Side-chain changes in a minibinder against an Hpt domain

A tryptophan on one of the target's helices lay amid the binding site, with nonpolar side chains around it and an acidic stretch to one side. The target was an Hpt domain-containing protein from Cytophagales, possibly a single domain of it, and the binder was a 68-residue minibinder. Every structure and binding effect described here was predicted by computation, and none was measured.

Target sequence: MALLHPVGEHTIDHERLNKLHSGDRRQIISVFQLFLDEVLPDFLELEQGMQQQQWPEVADMAHKIVPWVGMVGLTSLETELRSLEKQAKHNPTTQSMTASWDRFKAGLDRTVPLLRQELARME

Starting binder sequence: DDKIREYLKVLLSIGEFVPPDTFLDLVKWYADKQERRGVTGPDAELLFRAAQSDDAEERYRLLREALS

Computed backbone of the complex, before any changes:
Amino acid sequence: MALLHPVGEHTIDHERLNKLHSGDRRQIISVFQLFLDEVLPDFLELEQGMQQQQWPEVADMAHKIVPWVGMVGLTSLETELRSLEKQAKHNPTTQSMTASWDRFKAGLDRTVPLLRQELARME
Amino acid sequence: DDKIREYLKVLLSIGEFVPPDTFLDLVKWYADKQERRGVTGPDAELLFRAAQSDDAEERYRLLREALS
């Protein structure tokens, strides 16, 4: 009944981000822009697949999106989305899939503002 | 138009640091988006061909050609 704050808050993994892009600030800016412009809308389609319980399509969409979540340094969210992909492929139930999606979506909603703030700082 | 070329540069740069199968997934993802948007033109055609190629080296070549 008590509302719990999330444990292990999702943040931008700056060490990984710099390793992935060799510290290239212009590349990181472009990757953030691509994520916000092109990847974020895909989560609406993923949610539609969740609502329609189309688990193979959810798995396929999640598979394609996971690398982009990693490319913007969202390491913990990447792990959650990969877990959701695996669940969609192996023994999916509506209850487990919905719980996994709700956790991911809540984390995504909290971190998108952090991505926008970091993009503004780098520009 | 200018945005598609900017993001093709991003894809090509990432492609140097990810496994070839991951790169193909990213290219297919972007190609599917542009196709659904009805994007056309020589750069888009090269992107669509790269997304259908079974040859990793050809995929890099096609994207580099689109940027030339």
């Amino acid at each position: 009944m008590a509302l719990l704050h999330p444990v292990g808050e999702h943040t931008i993994d700056h060490e990984r981000l710099n390793k992935l892009h060799s510290g290239d600030r212009r590349q990181i800016i472009s990757v953030f822009q691509l994520f916000l412009d092109e990847v974020l809308p895909d989560f609406l389609e993923l949610e539609q697949g969740m609502q329609q319980q189309q688990w193979p399509e959810v798995a396929d969409m999640a598979h394609k999106i996971v690398p982009w979540v990693g490319m913007v340094g969202l390491t913990s969210l990447e792990t959650e989305l990969r877990s959701l992909e695996k669940q969609a492929k192996h023994n999916p139930t509506t209850q487990s899939m919905t719980a996994s999606w709700d956790r991911f979506k809540a984390g995504l909603d909290r971190t998108v503002p952090l991505l926008r703030q970091e993009l503004a700082r780098m520009e | 138009d200018d945005k598609i070329r900017e993001y093709l540069k991003v894809l090509l740069s990432i492609g140097e640091f990810v496994p070839p199968d991951t790169f193909l997934d990213l290219v297919k993802w972007y190609a599917d988006k542009q196709e659904r948007r009805g994007v056309t033109g020589p750069d888009a055609e090269l992107l669509f061909r790269a997304a259908q190629s079974d040859d990793a080296e050809e995929r890099y070549r096609l994207l580099r050609e689109a940027l030339s």

The binder's first helix laid Y7 and V10 against the target's L34, and L11 and I14 against its W68. The second helix added L26 and W29 around that tryptophan, while its K33, R36 and R37 paired with the target's D42, E45 and E38. A script made each mutant from the incumbent, the best design up to that point.

The first mutant combined L26M and D32E in helix 2, where the leucine had rested on the target's P67 and W68 and the aspartate had paired with its K64. Predicted affinity was higher, and this became the incumbent. M26 kept the leucine's partners and also reached the target's M71, while E32 preserved the salt bridge. Either longer side chain may have spanned its gap more comfortably.

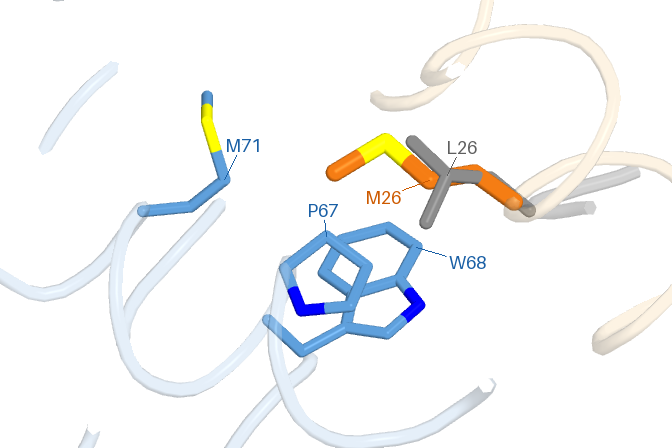
L26M beside P67, W68 and M71, with the old side chain in gray, the new one in orange and the target's residues in blue. These views use one predicted model apiece and draw its polar contacts as dashes; the text follows the consensus of the predictions, so the two can differ.

L8I altered a helix 1 leucine that had no steady contact with the target. The mutant ranked better and was carried forward. I8 made no lasting contact either, although the binder's S13 now lay against the target's Q27. A small adjustment of the helix was possible, but the contacts gave no direct explanation.

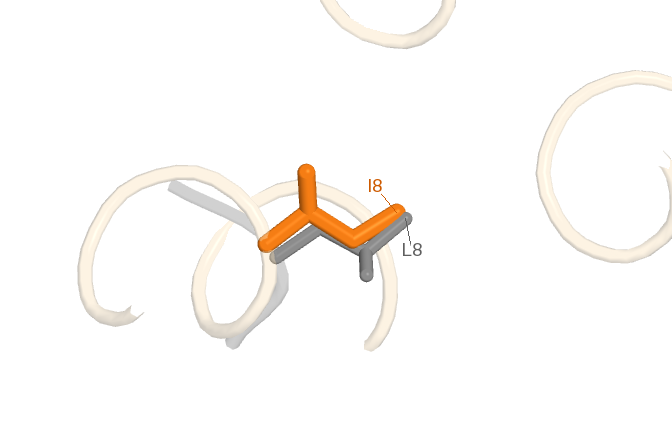
L8I, with no target residue near enough to be drawn.

I14L came with W29E. I14 had touched the target's W68 and M71, and W29 had lain among its L34, E38, V39, K64 and W68 while hydrogen bonding to D42. The mutant was predicted to bind far worse. L14 kept the same partners, but E29 held only K64, and the binder's E32 and R36 lost their salt bridges. Replacing a large ring with a negative charge near target carboxylates was the likelier cause.

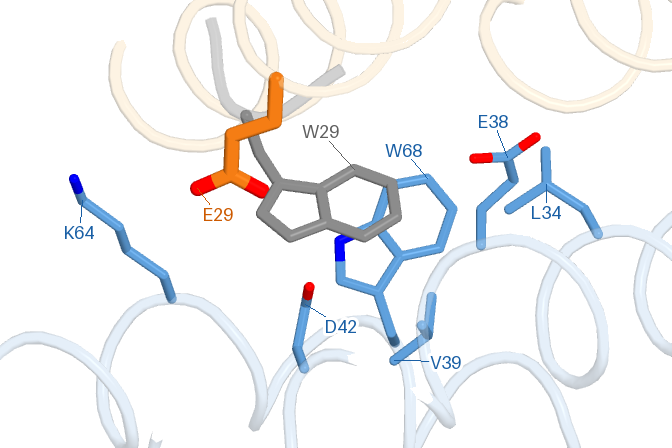
W29E among the target's L34, E38, V39, D42, K64 and W68.

Y7K, W29L and E32Q were made together. Y7 had lain along the target's Q33, L34, D37 and E38, hydrogen bonding to D37 and the Q33 backbone. W29 had spanned from the target's L34 to its W68, and E32 had paired with its K64. Predicted affinity was much lower. K7 touched L34 and paired with E38, L29 met the target's K64 and I65, and Q32 only grazed K64. The binder's K3 also lost its bridge to D37. The new ion pair apparently could not make up for the missing rings and bridges.

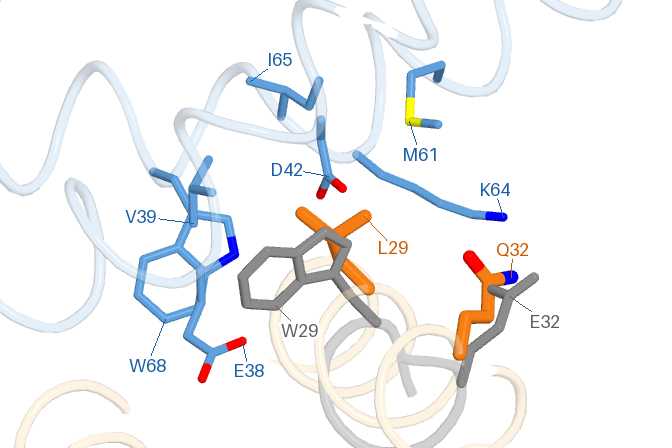
W29L and E32Q near the target's E38, D42, K64, I65 and W68.

F17H and E32D changed a phenylalanine that brushed the target's L20, S22 and Q27, and the glutamate paired with its K64. The mutant ranked about the same, so the incumbent stayed. H17 remained marginal, and D32 had no steady partner, suggesting that the bridge to K64 contributed little.

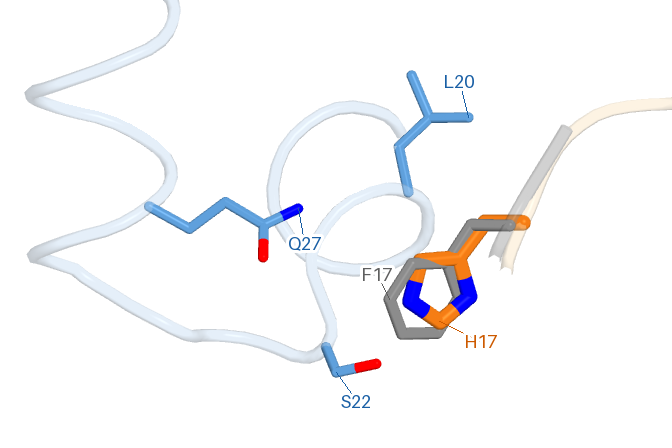
F17H beside the target's L20, S22 and Q27.

In the mutant with E6Q and W29Y, the old glutamate had only skimmed the target's Q33, whereas the tryptophan had sat between its L34 and W68 and bonded to D42. Predicted affinity was essentially unchanged, and neither change was kept. Q6 hydrogen bonded to Q33. Y29 lost L34 but lay against the target's V39, K64 and W68, bonding to D42 and the E38 backbone. Another aromatic hydrogen bond donor seemed able to do the tryptophan's job.

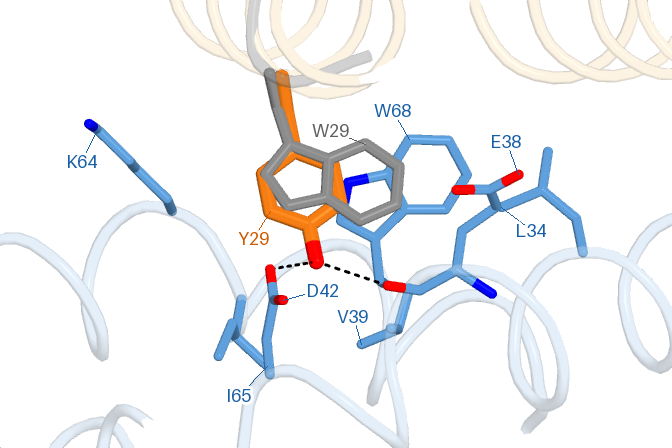
W29Y among the target's L34, E38, V39, D42, K64 and W68.

Y7Q, I14E and R37S replaced the tyrosine bonded to the target's Q33 and D37, the isoleucine on its W68 and M71, and the arginine paired with its E38. This mutant ranked far worse. It could not be placed reliably on the target, so its new contacts were unknown. Losing a ring and a salt bridge while putting a charge on a nonpolar patch probably removed too much at once.

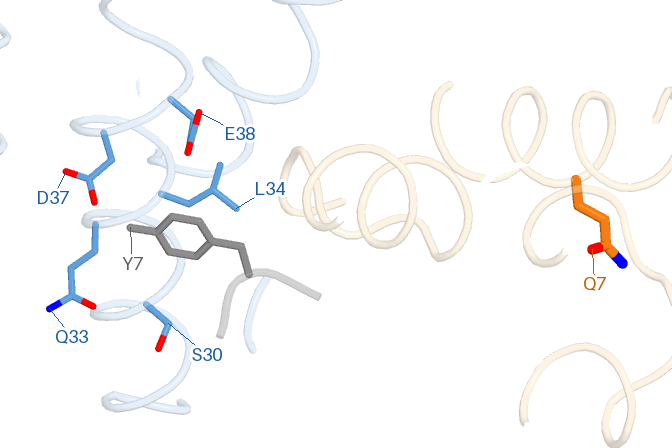
Y7Q, laid onto the incumbent's pose, near the target's S30, Q33, L34, D37 and E38.

M26V shortened the methionine that lay across the target's P67, W68 and M71. The mutant was predicted to bind worse. V26 retained P67 and W68 but fell short of M71, and the binder's S13 came away from the target's Q27. Valine's short reach and its modest fit to a helix could both have contributed.

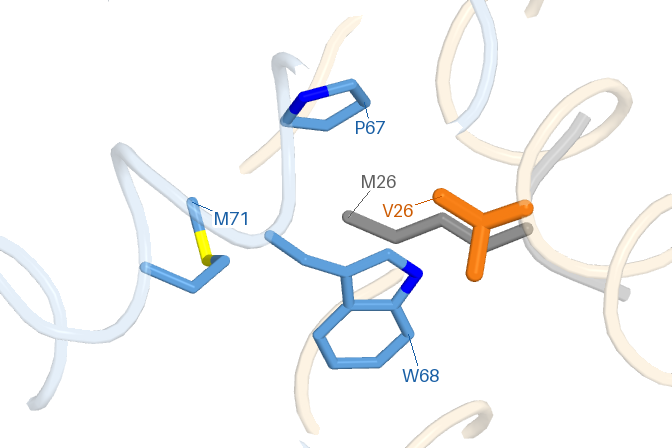
M26V against the target's P67, W68 and M71.

D25L, M26Y and K33N all fell in helix 2. D25 had grazed the target's H63, M26 had covered its P67, W68 and M71, and K33 had paired with its D42 and bonded to the E38 backbone. Predicted affinity was far lower. L25 stayed peripheral, and Y26 kept the methionine's partners while adding a bond to the P67 backbone, but N33 scarcely reached E38 or D42. The lost charge, the bulkier ring or both could have been responsible.

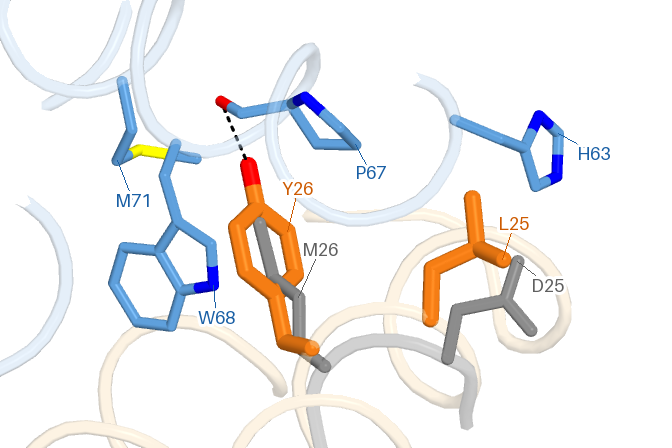
M26Y and D25L beside the target's H63, P67, W68 and M71.

K33R alone exchanged the lysine that held the target's E38 and D42 for another positive residue. It ranked far worse. R33 kept the backbone bond and formed salt bridges with both acids. In helix 1, however, Y7 no longer lay against the target's D37 and E38, and V10 left its L34, although new hydrogen bonds appeared. The larger charged group may have been accommodated at the expense of that helix's packing.

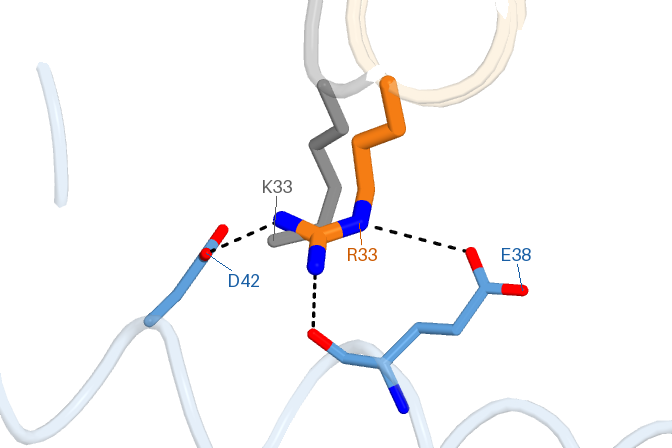
K33R with the target's E38 and D42.

E6P, V18A and W29A changed a glutamate at the fringe of the target's Q33, a loop valine just brushing its M71, and the tryptophan between its L34 and W68. The mutant was predicted to bind much worse. P6 skimmed the target's S30, A18 had no steady contact, and A29 touched only the target's K64. The binder's Y7 also lost its hydrogen bonds. The vacated ring space was a likely cause, and proline may have disturbed helix 1.

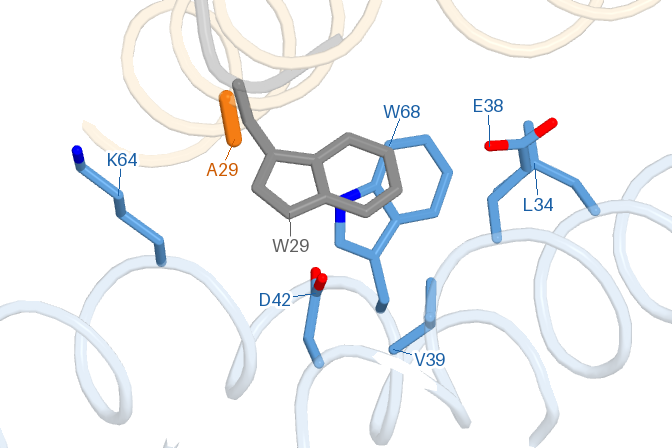
W29A among the target's L34, E38, V39, D42, K64 and W68.

F17I was joined by K28R in helix 2 and Y60L in helix 4. F17 had lightly met the target's L20, S22 and Q27, and the other two had no steady contact. Predicted affinity was higher, and all three changes entered the incumbent. I17 settled against L20, while R28 and L60 stayed out of the interface. A closer aliphatic fit was plausible, though indirect effects of the other changes could not be excluded.

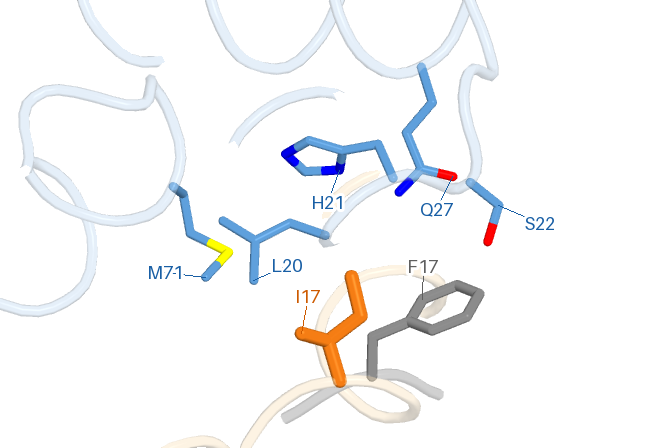
F17I near the target's L20, H21, S22, Q27 and M71.

S13N enlarged the helix 1 serine that rested on the target's Q27. The mutant ranked level with the incumbent and was not kept. N13 retained the contact and added a hydrogen bond to Q27, which perhaps only replaced bonds to water.

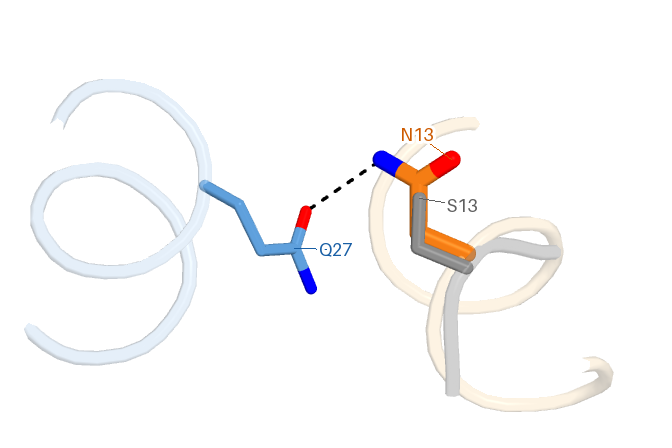
S13N beside the target's Q27.

I14M and M26Y changed two neighbours of the target's W68. I14 had also touched its M71, and M26 its P67, though in this incumbent M26 no longer reached M71. Predicted affinity was much lower. M14 extended to the target's H21, Q27 and V31, and Y26 kept P67 and W68. Elsewhere, the binder's S13, T22 and W29 lost contact with the target's Q27, P67 and K64, respectively. The added bulk may have shifted the helices on the site.

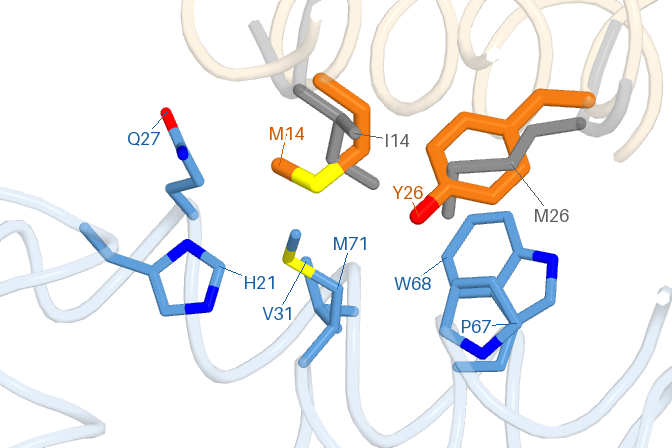
I14M and M26Y with the target's H21, Q27, V31, P67, W68 and M71.

I14M was then paired with R59A, replacing the isoleucine on the target's W68 and M71 and a helix 4 arginine with no steady contact. This mutant was predicted to bind better and became the incumbent. M14 kept the same partners and A59 had none, while the binder's V10 gained W68 and its I17 gained M71. Flexible methionine may have let this cluster close up, though its effect was not separated from that of R59A. The result also pointed to M26Y as the likelier problem in the preceding mutant.

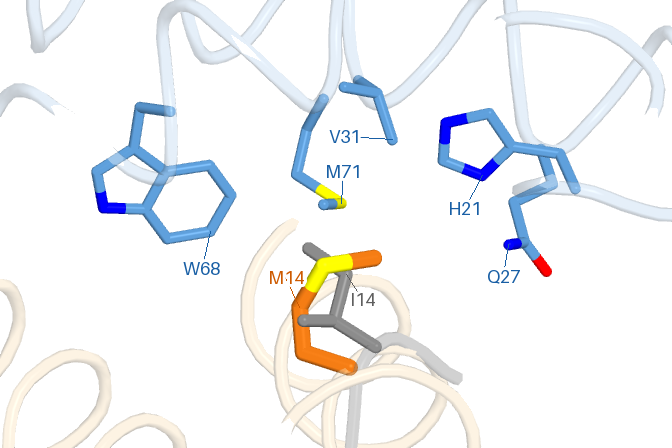
I14M near the target's H21, Q27, V31, W68 and M71.

Y7L and M26Y replaced the tyrosine bonded to the target's Q33 and D37 and the methionine on its P67 and W68. The pair ranked far worse. L7 touched only the target's L34. Y26 bonded to the backbone of the target's H63 and K64, while the binder's W29 and E32 both lost K64. Leucine probably covered too little surface, and the new ring may have displaced its neighbours.

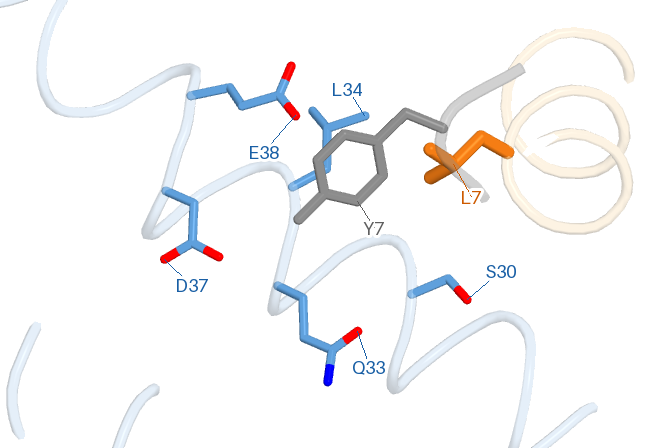
Y7L beside the target's S30, Q33, L34, D37 and E38.

W29I and Y30N removed adjacent rings, the first set between the target's L34 and W68 and bonded to its D42, the second leaning on its E38. Predicted affinity was lower. I29 touched only the target's K64, and N30 hardly reached L34 or E38. The binder's Y7 traded its usual hydrogen bonds for one to E38. Lost aromatic packing was again the likely cost, but the contacts did not explain why the drop was smaller than in the other mutants lacking a ring at position 29.

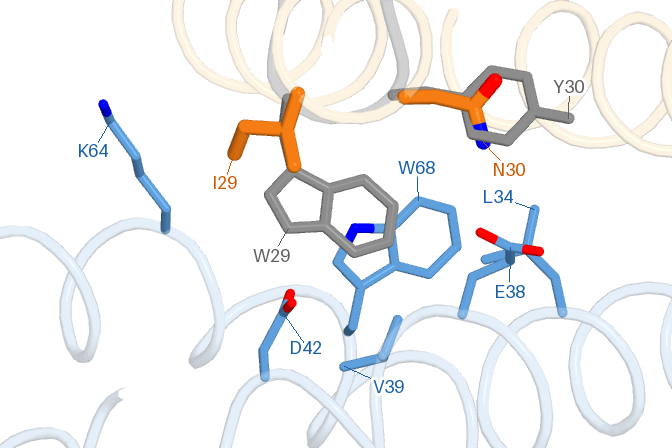
W29I and Y30N among the target's L34, E38, V39, D42, K64 and W68.

The best design overall was the incumbent produced by I14M and R59A, which also carried L8I, F17I, L26M, K28R, D32E and Y60L. It ranked far better than the start, and its interface was predicted with confidence.

Final binder sequence: DDKIREYIKVLLSMGEIVPPDTFLDMVRWYAEKQERRGVTGPDAELLFRAAQSDDAEEALRLLREALS

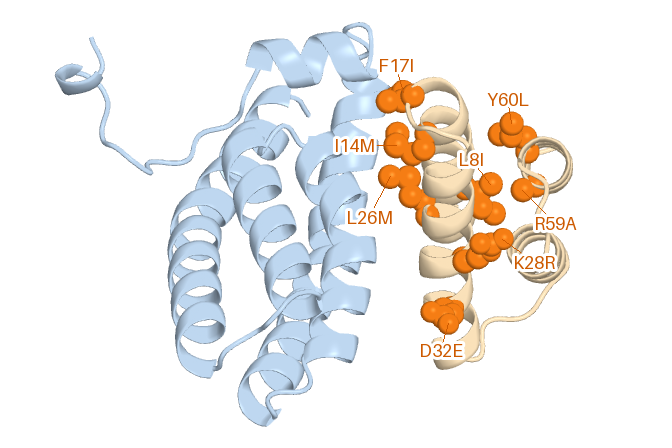
The final complex, with the target in pale blue, the binder in pale orange and the side chains that differ from the start as orange spheres.

For this target, the predictions favored aromatic hydrogen bond donors at binder positions 7 and 29: tyrosine at 7 facing the target's Q33 and D37, and tryptophan or tyrosine at 29 reaching its D42 and W68. Over the target's nonpolar L20, P67, W68 and M71, they favored methionine at binder positions 14 and 26 and isoleucine at 17, although each arrived alongside other changes. The binder's V10 and L11, never varied, completed that cover. The target's acids were met by the binder's K3, K33, R36 and R37, with lysine strongly preferred to arginine at 33. Binder positions 13 and 32 appeared more forgiving.

The predictions disfavored mutants that lost the ring at 7 or 29, put glutamate at 14 or 29, or placed valine or tyrosine at 26, though among these only valine was tested alone. Extra hydrogen bonds or salt bridges did not raise predicted affinity when the surrounding packing was lost.